The target was a CopG-family ribbon-helix-helix protein from Gammaproteobacteria.

Target sequence: MNRMSVSLSPEMEKLIEETSKRDGITKSEVIRKAFALLQISETEKKKGRAIGIIHEDQHNHEMKVVGKIVGL

Starting antibody Fv, with heavy (HC) and light (LC) chains each numbered sequentially: VH: QVQLQQSGPEDVKPGASVKISCKASGYSSTFDFFDFNWVKQSPGKGLEWLAHIWVLGNPTYNPSLKSRATLTVDKSSSTVYLELRSLTSEDSSVYYCAREPTDTDELGMHYWGQGTTVTVSS VL: DIVMTQTPSSLPVSLGDQASISCRSSQSLLNSNGDSLLEWYLQKPGQSPKLLIYKASDRASGVPDRFSGSGSGTDFTLKISRVEAEDLGIYYCFQDYQEPATFGAGTKLELK

Computed backbone of the complex, before any changes:
């Protein structure tokens, strides 16, 4: 287990705090989820893929890509 | 050393359900970073990819499962489950879990469980 | 679905022979990075599959250099320069380019 100090902007602190309260998880768990998303992005980029933004039809669960995240 | 330990053999009747487990251990990276695949091997038919899940994501399934499968994750026990419902004799197979590394630049299913034999018999 | 066609279905060899196994995909596996998302697996009797090659030509860690993969797009080849007894078993190609991911039907490498 390694420790590291980083400077957080007020917006970053608010996002961590609000996500922690909303989801009922620790701030450490919020940070781990953010890095897991980064890990998924890194792995999928090695395969030539990207993270997408989708719209899912709630009735038949059909998914439509409405955006692509670049620069992640 | 990373290991994937699967649950033991299942002998079930047609129409029943089975829930196979795959427990990850011996790893240095965070379980939240993992993905898992399930692969079926029928006698004489080779290998068939069944499903994939990122631990933080929703599963995706081979359409051949016809919505009869559910993947779930229990983070507290580092275990992934495959539930198969409405079993027929065609589901009699060995089922493997597999994952790719997250701590190297390598791709592919580097880590495999030992397999779980499911037998569906009257 | 991407169909993966392997030839031959069975390949009898003597120890020390060179072996060559072909895999053809029904559509290109070439991604935007210029890599072909083609993997080779070996399954020895009574064992789980083992990864040999990823991205068509990159050997997985611990795989001997007598194994080499080549090809791009739709046509791929696995070569074994000198077959050893531990190499016997069934070889599968596999694409992870699009879901559902698919395996070839397998090539059995066996003694004459």
């Amino acid at each position: 287990m390694n420790r590291m100090s980083v400077s957080l902007s007020p917006e970053m602190e608010k996002l961590i705090e609000e996500t922690s309260k909303r989801d009922g998880i620790t701030k450490s768990e919020v940070i781990r989820k953010a890095f897991a998303l980064l890990q998924i992005s890194e792995t999928e980029k090695k395969k030539g893929r990207a993270i997408g933004i989708i719209h899912e039809d709630q009735h038949n669960h059909e998914m439509k890509v409405v955006g692509k995240i670049v620069g992640l | 050393q990373v290991q994937l330990q699967q649950s033991g053999p299942e002998d079930v009747k047609p129409g029943a359900s089975v829930k196979i487990s795959c427990k990850a251990s011996g790893y240095s990276s965070t379980f939240d970073f993992f993905d898992f695949n399930w692969v079926k091997q029928s006698p004489g038919k080779g290998l068939e990819w069944l499903a994939h899940i990122w631990v933080l994501g929703n599963p995706t399934y081979n359409p051949s499962l016809k919505s009869r499968a559910t993947l779930t994750v229990d983070k507290s026990s580092s275990t992934v489950y495959l539930e198969l419902r409405s079993l027929t004799s065609e589901d009699s197979s060995v089922y493997y879990c597999a994952r790719e590394p997250t701590d190297t630049d390598e791709l592919g299913m580097h880590y495999w469980g030992q397999g779980t034999t499911v037998t569906v018999s009257s | 679905d991407i169909v993966m066609t392997q030839t031959p279905s069975s390949l009898p060899v003597s120890l020390g022979d060179q072996a060559s196994i072909s895999c053809r995909s029904s559509q290109s596996l070439l991604n935007s990075n210029g890599d072909s998302l083609l993997e080779w697996y070996l399954q020895k009797p009574g064992q789980s599959p083992k990864l040999l090659i990823y991205k068509a030509s990159d050997r997985a860690s611990g795989v001997p250099d007598r194994f080499s993969g080549s090809g791009s797009g739709t046509d791929f080849t696995l070569k074994i320069s000198r077959v050893e007894a531990e190499d016997l078993g069934i070889y599968y190609c596999f694409q992870d380019y699009q879901e559902p991911a698919t395996f070839g039907a397998g090539t059995k490498l066996e003694l004459k």

Every structure and every effect on binding reported here came from computation rather than experiment.

## Variant 1: HC 33 and 107

HC F33L with HC L107V was predicted to be neutral relative to the parent, the best design so far and here the starting Fv. In CDR-H1, leucine covered target F35, A36 and Q39 as phenylalanine had, and in CDR-H3, valine still lay against target K46 and K47. Smaller hydrophobic side chains apparently sufficed, but the swaps were not kept.

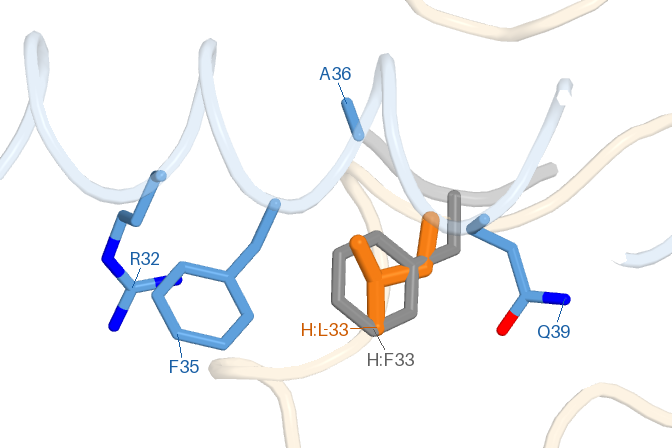
HC F33L beside target R32, F35, A36 and Q39, with the old side chain gray, the new one orange and target residues blue. Each close-up shows one of several predicted models, with close polar atoms joined by dashes; the description keeps to bonds found in a majority of the models.

## Variant 2: HC 100 and 107, LC 97

The combination of HC E100D, HC L107D and LC Y97D ranked worse and was dropped. In the parent, HC E100 formed a salt bridge with target K47, HC L107 packed against target K46 and K47, and LC Y97 grazed target R49. The variant could not be placed reliably. Although acids complement this basic patch, shortening the glutamate or removing the nonpolar cover on the lysines may have cost more.

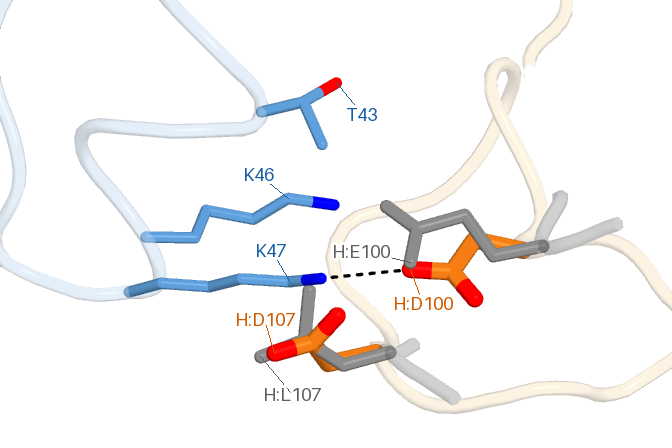
HC L107D and E100D with target T43, K46 and K47.

## Variant 3: HC 30

HC T30N left predicted binding about the same. The CDR-H1 threonine had only brushed target R32, whereas asparagine packed against it. Meanwhile, HC L56 lost its contact with target K33, which may have offset the gain. The parent was retained.

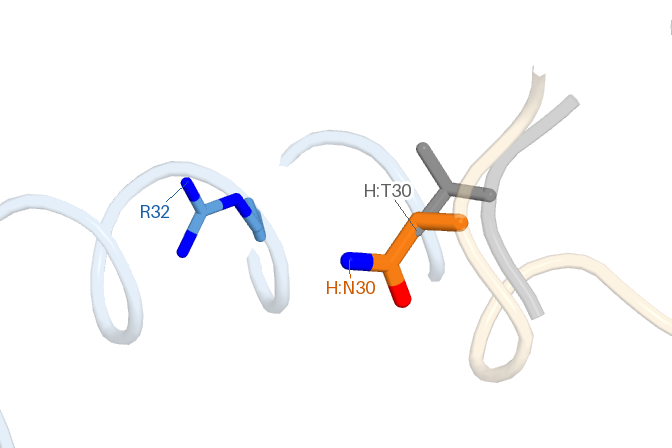
HC T30N with target R32.

## Variant 4: LC 33

LC N33F was predicted to be deleterious and was discarded. This CDR-L1 asparagine had hydrogen-bonded to the backbone of target K45 and K46, near the end of a helix, where carbonyl groups often lack partners. The variant's binding mode was uncertain, but a phenyl ring cannot donate such bonds, which probably explains the decline.

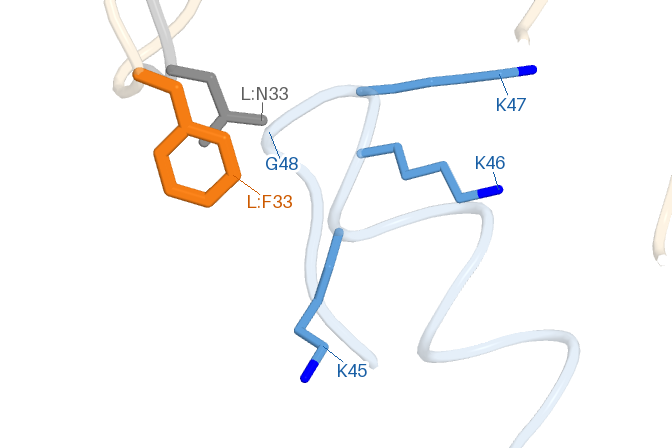
LC N33F with target K45, K46, K47 and G48.

## Variant 5: HC 32

The swap HC D32F ranked level with the parent and was not adopted. The CDR-H1 aspartate had made marginal contact with target R32 and A36, while phenylalanine rested on target E29 and K33. The ring thus found new surface without a predicted benefit, perhaps because these charged residues offered little hydrophobic burial.

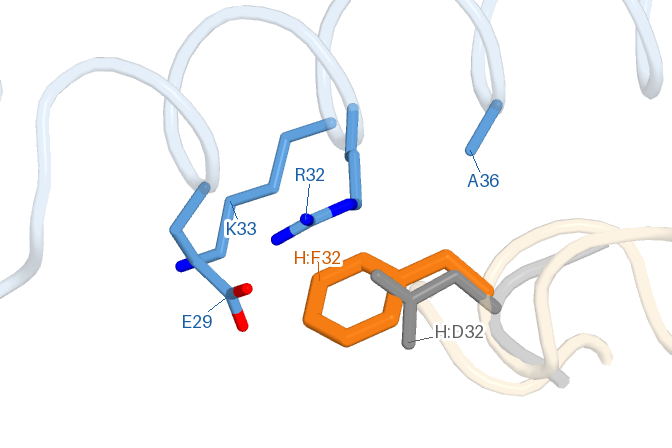
HC D32F with target E29, R32, K33 and A36.

## Variant 6: HC 102, LC 33

Predicted binding was weaker with HC T102Q and LC N33W, and neither was kept. HC T102 in CDR-H3 had been in slight contact with target Q39, while LC N33 bonded to the target K45 and K46 backbone. No dependable model of the complex emerged. The bulky indole probably could not reproduce the amide's geometry, although the HC swap may also have contributed.

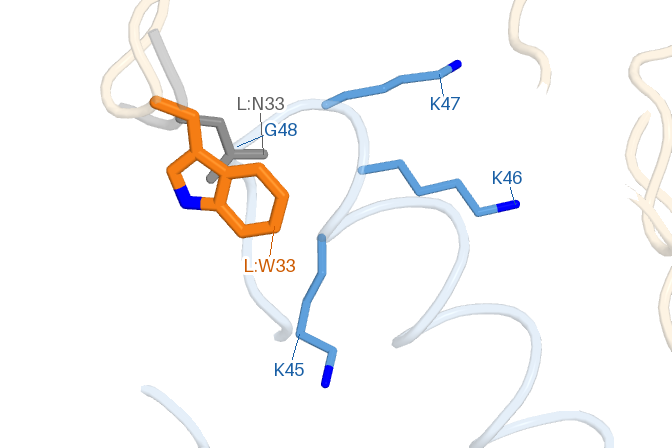
LC N33W with target K45, K46, K47 and G48.

## Variant 7: LC 32 and 33

Pairing LC S32L with LC N33E ranked worse, so the parent stood. These CDR-L1 neighbors had hydrogen-bonded to the target backbone, serine at G48 and asparagine at K45 and K46. The new contacts could not be established. Glutamate might seem suited to nearby lysines, but neither it nor leucine has a side-chain donor for backbone carbonyls.

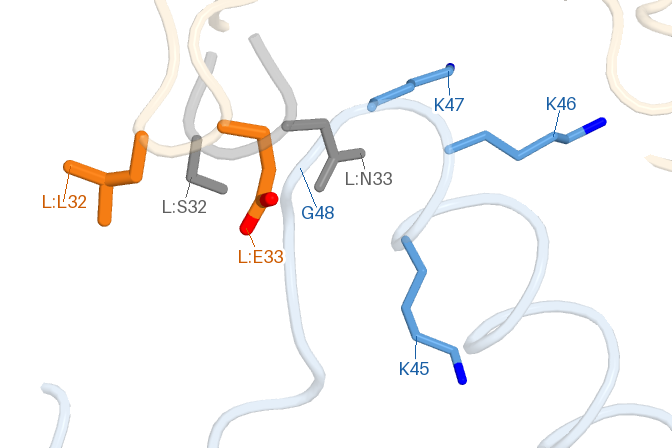
LC N33E and S32L with target K45, K46, K47 and G48.

## Variant 8: HC 33, LC 32

HC F33A with LC S32M was predicted to be beneficial, and this variant became the parent. Alanine gave up target F35 but stayed against target A36 and Q39. Methionine lost the serine's hydrogen bond and only grazed target G48.

Elsewhere, HC T30 gained packing on target A36, and HC T102 gained a backbone hydrogen bond with target Q39. HC L56 left target K33 and A36, and LC D96 lost its backbone bond with target R49. Removing the ring may have let the HC loops settle differently on the helix, but neither swap was tested alone.

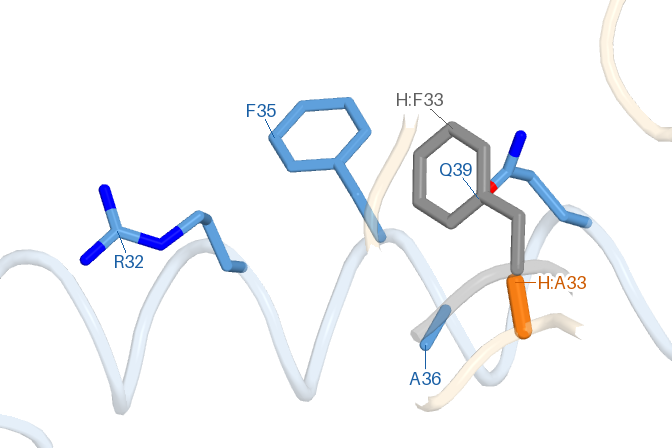
HC F33A with target R32, F35, A36 and Q39.

## Variant 9: HC 33, 56 and 107

Together, HC A33I, L56F and L107K ranked far worse and were rejected. In the parent, HC A33 met target A36 and Q39, HC L56 in CDR-H2 met target I40, and HC L107 lay against target K46 and K47. The variant had no well-defined placement. Crowding along the helix and repulsion between the new lysine and the target's lysines were both plausible causes.

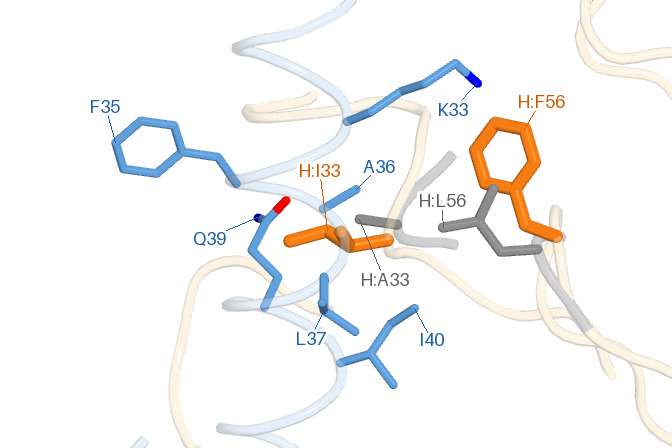
HC A33I and L56F, laid onto the parent's pose, with target K33, F35, A36, L37, Q39 and I40.

## Variant 10: HC 54, LC 33

With HC W54H and LC N33V, predicted binding was much weaker, and the parent was unchanged. The CDR-H2 tryptophan had spanned target I40, T43 and E44 and hydrogen-bonded to E44. The resulting complex was too uncertain to inspect. Histidine offers less surface, and valine cannot make the asparagine's bonds to the target K45 and K46 backbone, so two anchors may have been weakened at once.

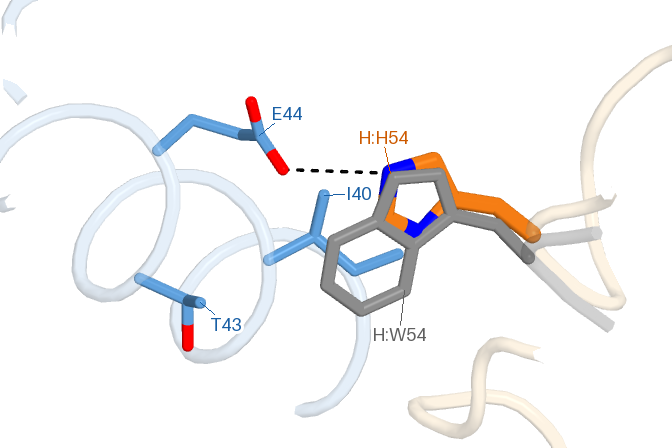
HC W54H with target I40, T43 and E44.

## Variant 11: HC 29 and 33, LC 31

HC S29R, HC A33V and LC N31R were jointly predicted to be strongly deleterious and were discarded. HC S29 had no stable target contact, and HC A33 touched target A36 and Q39. LC N31 in CDR-L1 had bonded to the target K47 backbone and packed against target K47 and G48. Without a trustworthy model the cause remained open, though a long, positive arginine seemed a poor substitute beside these lysines.

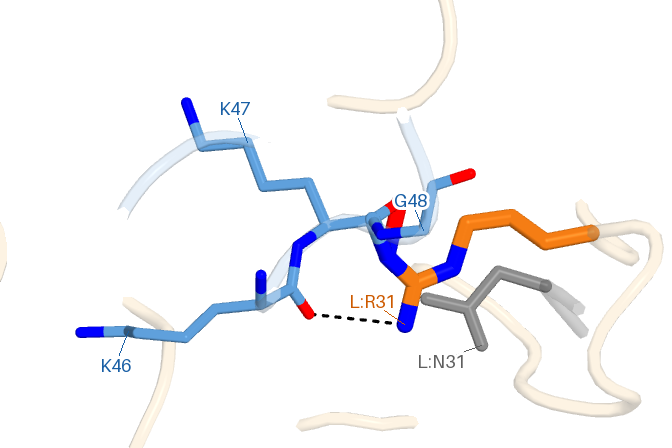
LC N31R with target K46, K47 and G48.

## Variant 12: HC 32 and 104, LC 33

The variant carrying HC D32I, HC T104D and LC N33Q ranked far worse and was set aside. HC D32 had lightly touched target K33, A36 and I40, and HC T104 in CDR-H3 had made a backbone hydrogen bond with target K46. The variant's contacts were unresolved. Glutamine retains the amide of LC N33, but its extra methylene may have misaligned it with the target K45 and K46 backbone. The HC swaps could equally have been responsible.

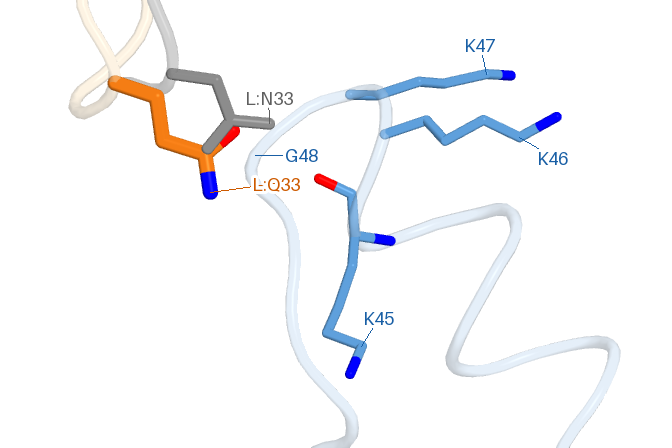
LC N33Q with target K45, K46, K47 and G48.

## Variant 13: LC 37

LC L37Y alone made predicted binding much weaker and was not kept. The CDR-L1 leucine had packed against target K47, a residue also held by HC E100, HC L107 and LC N31. No reliable arrangement was obtained with tyrosine, whose longer, rigid side chain probably did not fit this closely surrounded site.

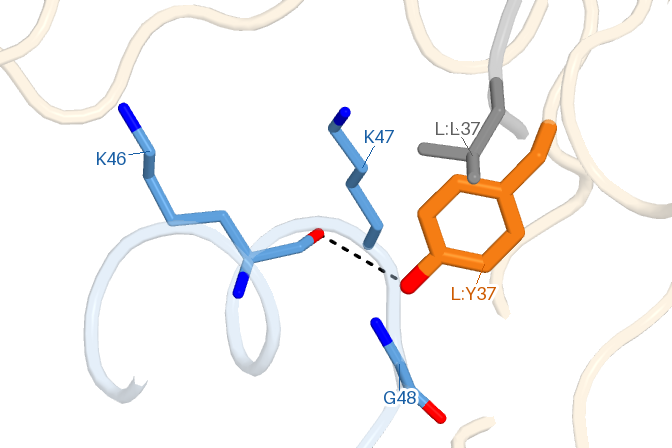
LC L37Y with target K46, K47 and G48.

## Variant 14: HC 107

HC L107N ranked worse, leaving the parent in place. Leucine had packed against target K46 and K47, but asparagine only skimmed these and target T43. LC N31 also lost its packing on target K47 and G48, and HC T102 its bond with target Q39. Since valine was tolerated in variant 1, the position appeared to need a nonpolar surface for the lysines' hydrocarbon stems.

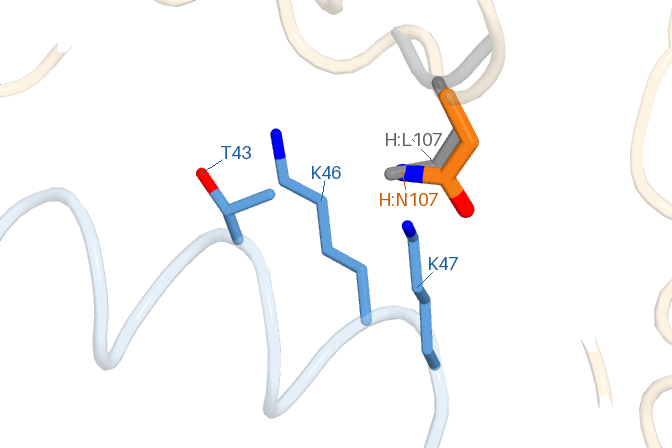
HC L107N with target T43, K46 and K47.

## Variant 15: HC 30

Predicted binding was stronger with HC T30N, which was carried into the new parent. Threonine had rested on target A36, whereas asparagine packed against target R32 and hydrogen-bonded to its backbone. HC W54 lost its bond to target E44, and LC N31 its packing on target G48. The same swap had been neutral in variant 3, without the bond to R32, suggesting that HC F33A and LC S32M had created a setting in which the amide could reach the backbone.

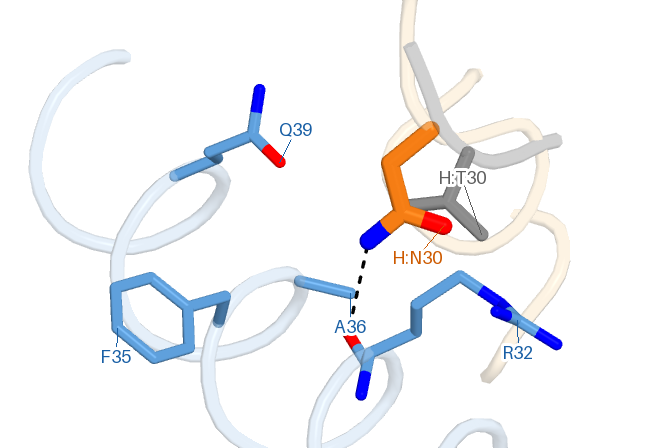
HC T30N with target R32, F35, A36 and Q39.

## Variant 16: HC 30 and 54

Combining the reversion HC N30T with HC W54L ranked far worse, and both were dropped. Threonine lost the backbone bond and barely reached target R32. Leucine merely grazed target I40, where tryptophan had covered I40, T43 and E44. HC A33 also came away from target A36 and Q39. New packing by HC F31 on target F35 and HC L56 on target I40 did not compensate, consistent with the amide and the large ring supporting the fit along the helix.

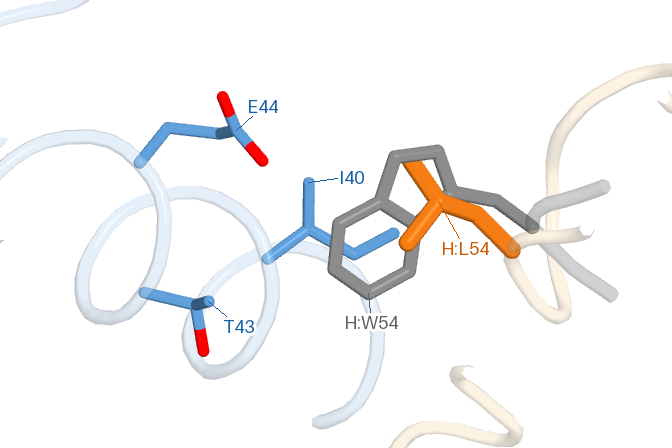
HC W54L with target I40, T43 and E44.

## Variant 17: HC 30 and 33

HC N30S with HC A33L was predicted to be strongly deleterious and was not adopted. Serine lost steady contact with the target, including the bond to R32. Leucine added target F35 to the A36 and Q39 contacts, while HC W54 lost its packing on target E44. Leucine had been tolerated at HC 33 in variant 1, so the decline may have reflected the missing asparagine or a fit that had come to depend on alanine.

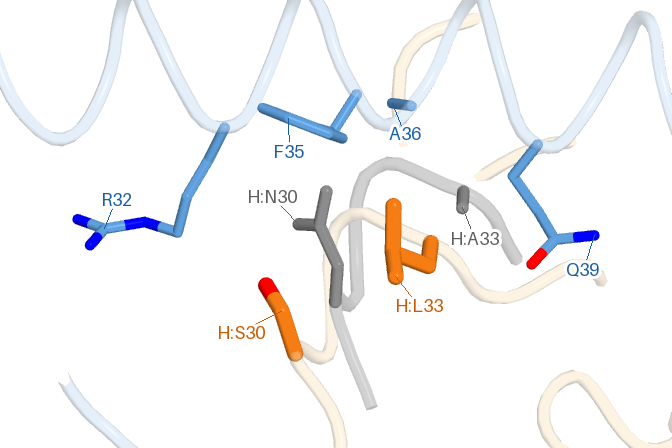
HC A33L and N30S with target R32, F35, A36 and Q39.

## Variant 18: HC 57, LC 98 and 101

HC G57V, LC Q98N and LC A101L together ranked better and were all retained. In CDR-H2, valine lightly touched target I40, where glycine had made no lasting contact. Neither CDR-L3 position engaged the target steadily before or after.

HC W54 regained its hydrogen bond to target E44, LC D96 added packing on target K47, and a backbone bond with target K46 passed from HC T104 to HC D105. The swapped residues' own contacts explained little, so the effect may have been indirect, through loop shape.

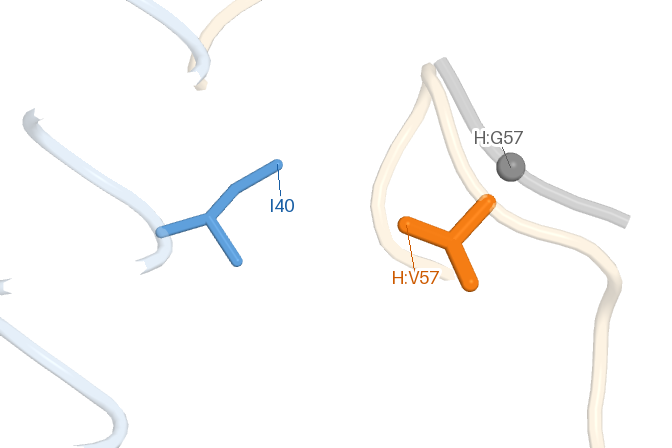
HC G57V with target I40.

## Final design

Variant 18 was the best overall and ranked far better than the start, with a moderately confident predicted interface. It carried HC T30N, F33A and G57V, and LC S32M, Q98N and A101L.

Final sequence: VH: QVQLQQSGPEDVKPGASVKISCKASGYSSNFDAFDFNWVKQSPGKGLEWLAHIWVLVNPTYNPSLKSRATLTVDKSSSTVYLELRSLTSEDSSVYYCAREPTDTDELGMHYWGQGTTVTVSS VL: DIVMTQTPSSLPVSLGDQASISCRSSQSLLNMNGDSLLEWYLQKPGQSPKLLIYKASDRASGVPDRFSGSGSGTDFTLKISRVEAEDLGIYYCFQDYNEPLTFGAGTKLELK

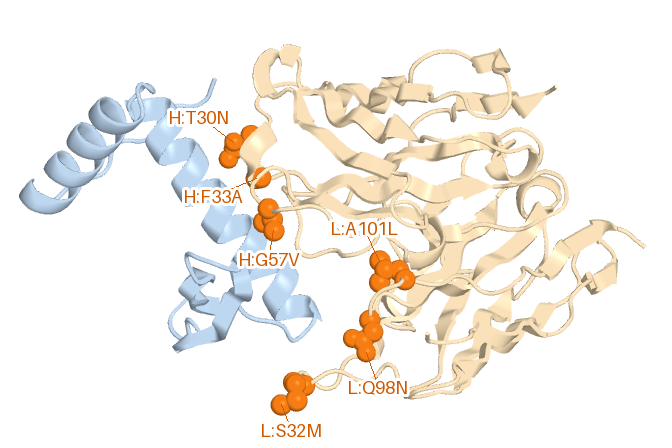
The final complex, with the target pale blue, the binder pale orange and side chains that differ from the start as orange spheres.

## What the predictions favored

At target K46 and K47, the predictions favored acids for the lysine tips and compact nonpolar residues for their stems. HC E100 and LC D96 paired with K47, HC D105 paired with K46, and HC L107 and LC L37 supplied the packing. The target backbone from K45 to K47 was best met by the short amides of LC N31 and N33.

Along the target helix, the preferred set was a tryptophan at HC 54 over I40, T43 and E44, an alanine at HC 33 against A36 and Q39, and an asparagine at HC 30 for the R32 backbone. The alanine was adopted only as part of a pair, and the asparagine helped only after that pair was in place.

The clearest swaps to avoid, each tested alone, were phenylalanine at LC 33, tyrosine at LC 37 and asparagine at HC 107. Combined swaps also argued, less directly, against any other replacement of LC N33, a smaller residue at HC 54, and added positive charge near the target's lysines.